Design review of a minibinder against ATP synthase F1 subunit delta from Niabella

Target sequence: MLNPRLAHRYAKALLDIAVEKGQLDQVFADIQWLQAVCKSNSDFVSLMRSPIIKADKKQKIVEAVAKGNIGEITSGFIRLLISKARESHLPEILTAFVALYKRHNNINTVKLTTAVAVSDATKNGIIAQVKKAAGVEKVELEETVNPDIIGGFVLEMGDKMVDASIAYDLREVAKQFKNNDFIYKVR

Starting binder sequence: DDMSPEDLEELEEIKRLLRREIAADSGPSPASRRRRRRLMAAFAPEMLALLREIVRSAGDPEALERAFERFEERLEEFEELLERLQ

Co-folded model of the target and the binder:
Amino acid sequence: MLNPRLAHRYAKALLDIAVEKGQLDQVFADIQWLQAVCKSNSDFVSLMRSPIIKADKKQKIVEAVAKGNIGEITSGFIRLLISKARESHLPEILTAFVALYKRHNNINTVKLTTAVAVSDATKNGIIAQVKKAAGVEKVELEETVNPDIIGGFVLEMGDKMVDASIAYDLREVAKQFKNNDFIYKVR
Amino acid sequence: DDMSPEDLEELEEIKRLLRREIAADSGPSPASRRRRRRLMAAFAPEMLALLREIVRSAGDPEALERAFERFEERLEEFEELLERLQ
């Protein structure tokens, strides 16, 4: 029986811990390996879903099968699933984790819009500033060139945006003249 | 993402338990772990093949016990090999 909230919760816990320990990419590789095992070996899935096979036996079997192929975080996660009797949901949890991993990468993706293409040195400088300011370790830069901003740049990361374009500055100056129109006329 | 207070509480409990499982599994050095991973990868197909017998035997207690005994025997042989290589 599918339980998407349960699968999401366990997958989110794994994601958060993997990020906390700086091993997200390694855990993602482990999850992909486990997905491949589930896809290619229906007996492994049947084992995990069996109500007859006891938890301590499932623990031994999974350790023997996976120990050389997955790291400590992922191994601990599987032990936790078995101890909480949630191992029957493993395929769904793996799918949920992949979805969360992809979404996490989009949150750390920084969209840089410039009026003209910028050098790799400038891109690397922007990446370094974003890492420092946002406190993130990994940033993927997506560059877009849009001459309509005239000059400067626009940075977007998740819901956050910094508009440091010349077009924005000109709009802000225009607003100041509209708001101060009475003062100029008196003078 | 949107989580009720109950959902957030359960998430934090799962994370606490996961940290405990990871801490309990402190292993040997990274180089020793890489060596063991290569050896375990070589034996994983054999261990997966033994799973078929266990699953097929789930409805027969005597056959299930024999299948587990075979699995454990092979696991012990592999673990002894791993210890000799450390």

The binder has three helices. The first lies against the target's R5 to K21 stretch and a neighbouring surface from I73 to L80, while the other two cover target residues between D43 and G68. All structures and mutation effects here are computational predictions, and none is measured. Mutations always refer to the binder, and each variant is compared with the incumbent, the best design so far.

The first variant combines I14F, L18I and A41S. I14 rests against target R9, Y10 and A13, L18 against target L14, I17, G76 and F77, and A41 grazes target N69. The predicted loss is large, and no reliable binding arrangement emerges. Reshaping two central hydrophobic side chains may spoil a close fit, though no single mutation can be blamed.

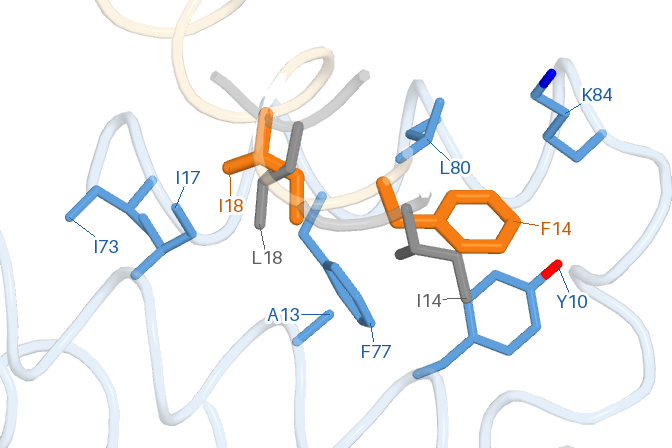
L18I and I14F near target Y10, A13, I17 and F77, with old side chains gray, new ones orange and target residues blue. Here and below, any dashes link polar atoms that lie close in one sampled model; the text goes by what most predictions agree on, which may be fewer bonds.

Next come I54V and E72R. I54 lightly touches target L47, I53 and I61, and E72 forms salt bridges with target K57 and K60. The predicted effect is neutral. V54 remains marginal and R72 has no lasting contact, but binder E65 now pairs with target K57, which may offset the charge reversal.

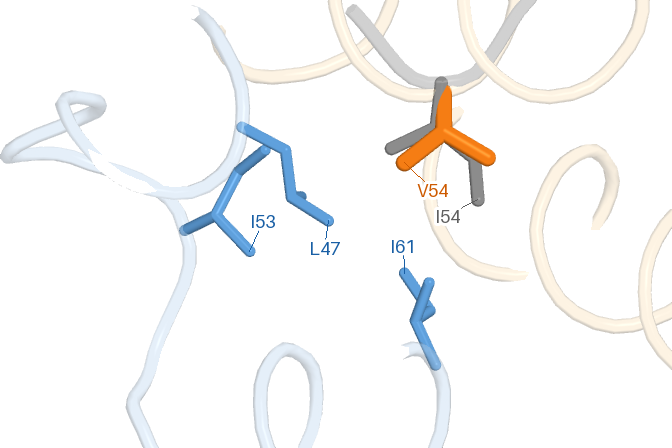
I54V with target L47, I53 and I61.

K15R, S26A and A44E follow. K15 lies along target A13 and I17 and pairs with target D16, S26 has no stable partner, and A44 brushes target V65 and N69. The set is expected to hurt. R15 keeps the lysine's contacts and A26 skims target E72, while E44 finds no partner. Binder L18 loses target G76 and binder L48 loses target V65, so a charge beside this hydrophobic surface may disturb the packing.

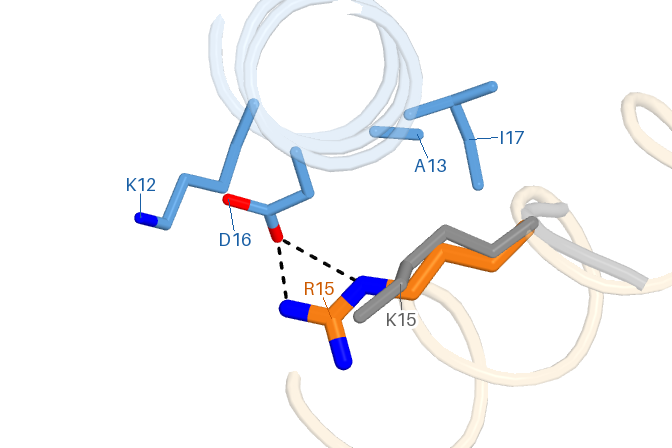
K15R with target K12, A13, D16 and I17.

Another variant carries E9D, L48N and I54L. E9 makes no lasting target contact, L48 sits against target V65, and I54 lies at the edge of target L47, I53 and I61. This gives a predicted gain and becomes the incumbent. L54 settles against target L47 and I61, N48 hydrogen bonds to target N41, and D9 stays unengaged. Leucine's shape and the new polar partner are both plausible contributors, but their effects are not separated.

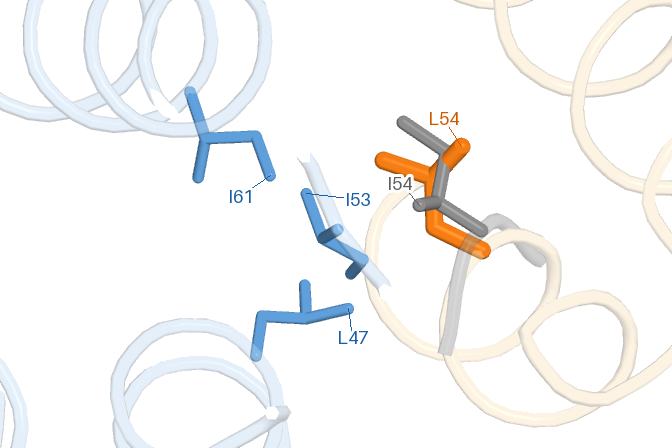
I54L with target L47, I53 and I61.

On that background come E21Y, R33W and E79N. E21 touches target G76 and L80 and holds target R79 through a salt bridge and a backbone hydrogen bond. Binder R33 pairs with target D30 and touches target N69 and I70, while E79 is free. The predicted effect is negative. Y21 reaches target S83 but keeps only packing with R79, W33 meets target G68, and N79 remains free. Losing polar links to target R79 and D30 may outweigh the added aromatic surface.

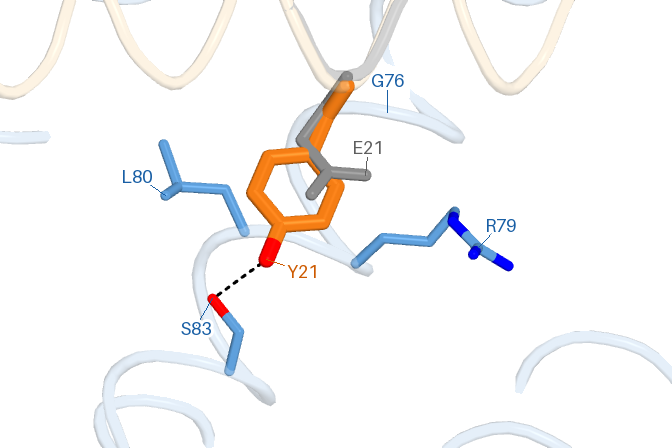
E21Y with target G76, R79, L80 and S83.

I22Q and A58S alter a loop residue resting on target K21 and I73 and a helix residue just reaching target I52. Little change is predicted. Q22 still touches target I73 and hydrogen bonds to its backbone, perhaps making up for the lost K21 contact. S58 stays peripheral.

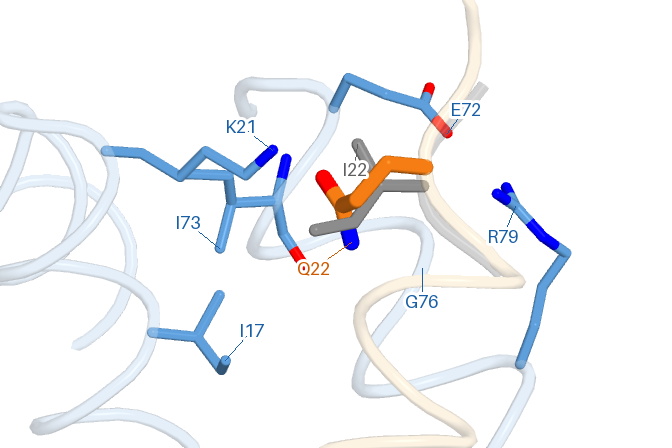
I22Q with target I17, K21, I73 and G76.

E21Q is then paired with R36Q. E21 has its salt bridge to target R79, and R36 lies over target K67, G68 and N69, hydrogen bonding to the K67 backbone. The pair is expected to help and is carried forward. Q21 preserves the backbone hydrogen bond and trades the salt bridge for another hydrogen bond to target R79, so a negative charge seems dispensable here. Q36 largely withdraws, while binder R37 bonds to the target G68 backbone and binder M47 reaches target V65. Removing a positive charge near target K67 may also contribute.

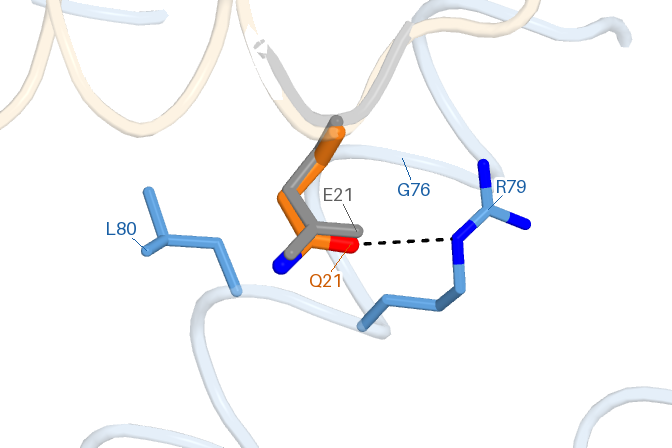
E21Q with target G76, R79 and L80.

The new incumbent receives D7N, L8S and F68L. D7 forms salt bridges with target R5 and R9, L8 has no regular contact, and F68 covers target I53, K57 and I61. A predicted loss results. N7 lets go of both arginines, S8 stays free, and L68 exchanges target I53 for K60. The missing charge and the smaller hydrophobic side chain are both reasonable suspects.

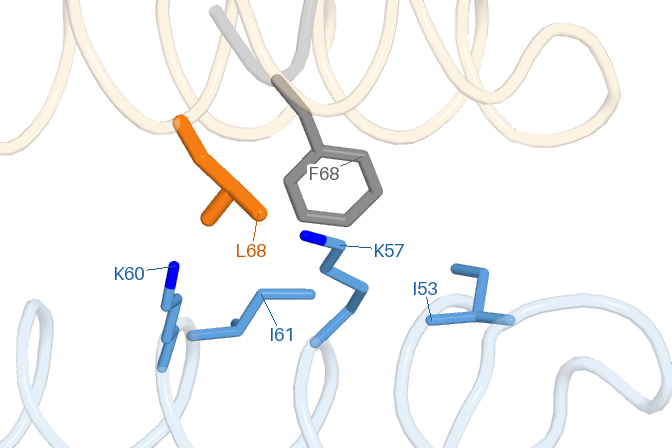
F68L with target I53, K57, K60 and I61.

L17E, R33D and V55F are tested together. L17 leans on target L80, R33 now only grazes target G68, and V55 meets target D43 and L47. The predicted effect is strongly negative. E17 places a charge against target L80, D33 is unengaged, and F55 touches target F44 in place of L47. Binder N48 also loses its bond to target N41. Burying a carboxylate and crowding helix 2 could each be costly.

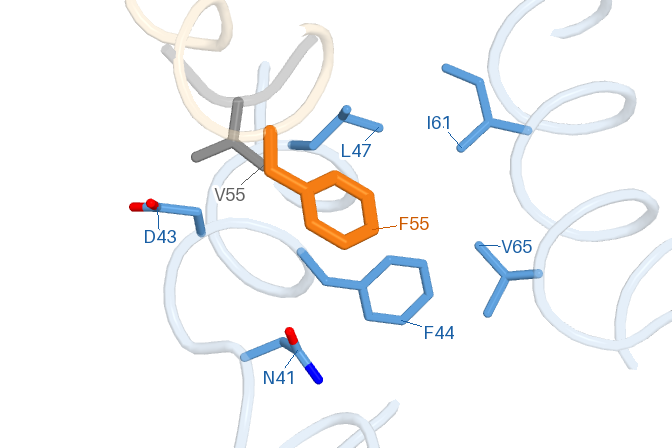
V55F near target D43, F44 and L47, with the old binder laid onto the new pose.

L8S appears again, with L82I. L8 is uninvolved at the interface, and L82 touches target K67. The prediction is essentially unchanged. I82 keeps that contact and S8 makes none, suggesting some tolerance at both positions.

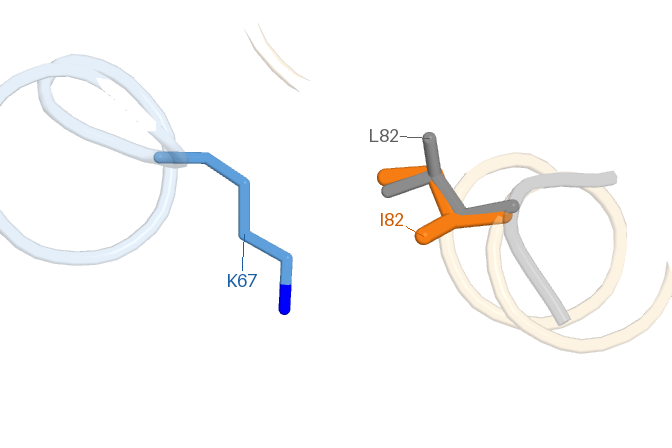
L82I with target K67.

Pairing L8S with G27H changes two residues that lack stable target contacts. Neither gain nor loss is predicted. H27 touches and hydrogen bonds to target E72, and binder D1 pairs with target R103. These peripheral links may be too exposed to water to add much.

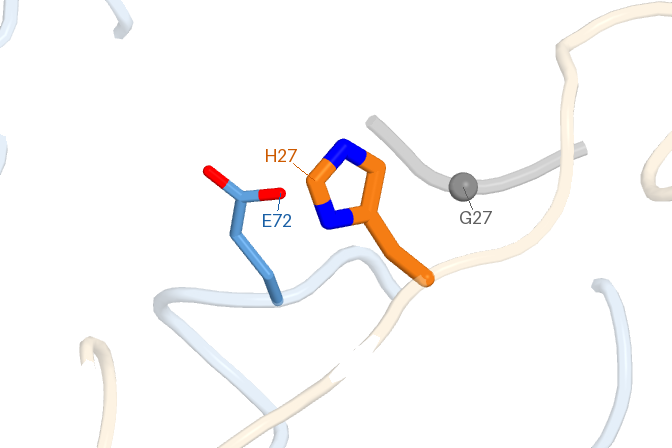
G27H with target E72.

L51A, F68W and E79M act on helices 2 and 3. L51 sits against target L47 and V65, F68 against target I53, K57 and I61, and E79 now pairs with target K67. They bring a large predicted loss, leaving the binder's placement uncertain. A cavity at 51, excess bulk at 68 and the removed charge are all possible causes.

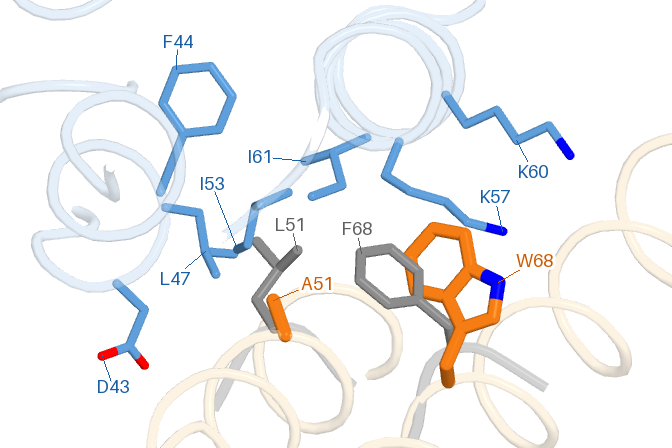
F68W and L51A near target L47, I53, K57 and I61, overlaid on the incumbent's pose.

Another set is L51N, R52K and E72K. L51 has the same hydrophobic neighbours, R52 pairs with target D43, and E72 with target K57 and K60. This is expected to hurt badly, and the model finds no trustworthy complex. Since the earlier variant with E72R was neutral, a polar residue in the hydrophobic patch at 51 is a likelier culprit than charge reversal alone, though R52K may matter too.

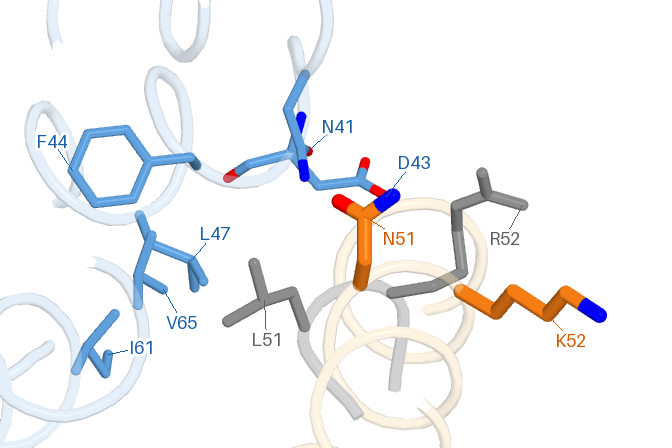
L51N and R52K near target D43, F44, L47 and V65, overlaid on the incumbent's pose.

E10P, R37W and E79R replace three charged residues. E10 pairs with target R9, R37 bonds to the target G68 backbone and touches target N69, and E79 pairs with target K67. The predicted loss is severe, with no dependable docking. Proline probably disrupts helix 1, tryptophan may fit poorly against the target loop, and arginine would bring like charge toward target K67.

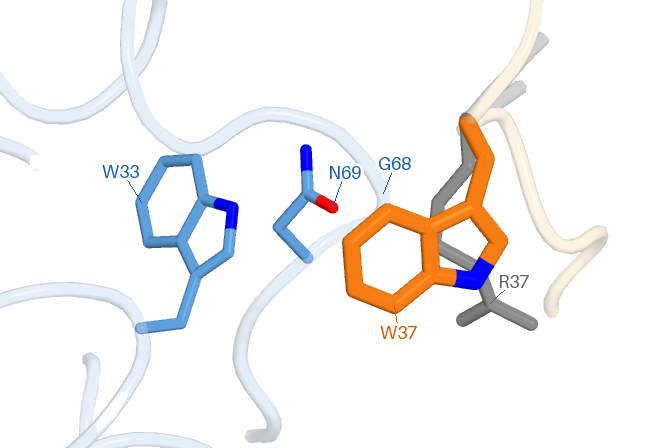
R37W with target W33, G68 and N69, overlaid on the incumbent's pose.

R33M and L51I modify the faint contact with target G68 and the packing against target L47 and V65, respectively. The predicted effect is negative. M33 stays marginal, while I51 shifts to target D43 and I61. Isoleucine branches close to the backbone and may not fill the space that leucine does.

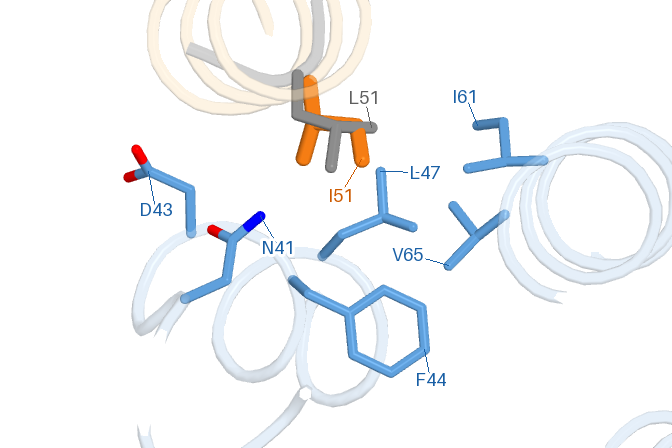
L51I with target D43, L47, I61 and V65.

D7N is next combined with P61D. D7 bridges target R5 and R9, and P61 has no consistent partner. The variant is expected to hurt. N7 manages only a hydrogen bond to target R9, and D61 skims target I52. Both variants with D7N show predicted losses, which suggests the charge matters, although neither isolates it.

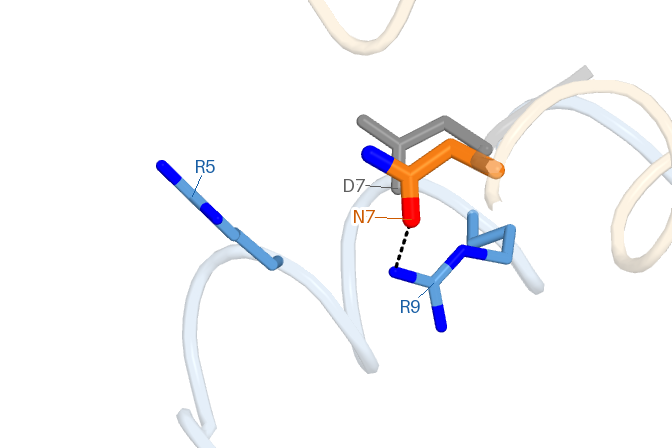
D7N with target R5 and R9.

R33M also appears with A58R, at positions that just brush target G68 and I52, respectively. No real change is predicted. M33 rests on target G68, and R58 makes only glancing contacts around target S46 to I52. This tolerance points to L51I as the likelier cause of the earlier loss alongside R33M.

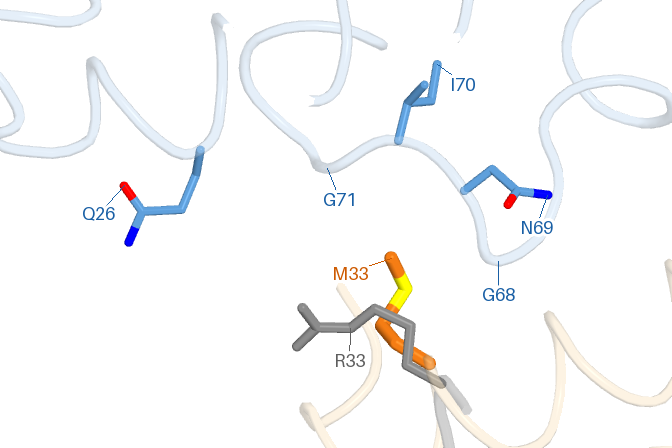
R33M with target G68, N69 and I70.

The best design overall carries E9D, E21Q, R36Q, L48N and I54L. It shows a large predicted gain over the start, and its interface is modelled with confidence.

Final binder sequence: DDMSPEDLDELEEIKRLLRRQIAADSGPSPASRRRQRRLMAAFAPEMNALLRELVRSAGDPEALERAFERFEERLEEFEELLERLQ

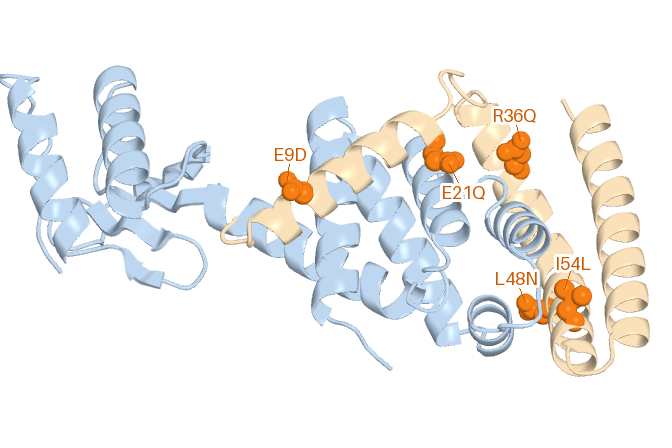
The final complex, with the target pale blue, the binder pale orange and side chains that differ from the start as orange spheres.

The predictions favor closely fitted hydrophobic side chains on two target surfaces, with the caveat that every mutation was tested in combination. Binder I14, L17 and L18 cover the surface formed by target Y10, A13, I17, F77 and L80. Binder M47, L51, L54, V55 and F68 cover the one formed by target L47, I53, I61 and V65. Leucine is favored at 51, where every replacement accompanies a predicted loss.

Around these patches, the predictions favor acidic residues at binder 7 and 10 facing target R5 and R9, and retain binder R52 opposite target D43 and E79 opposite target K67. Neutral amides suit binder 21, 36 and 48, near target R79, K67 and N41 respectively. Binder 8, 22, 27, 58 and 82 appear more forgiving. The changes to avoid are larger aromatics at 14, 55 or 68, polar or charged side chains at 17, 44 or 51, proline within helix 1, and loss of the charge at 7.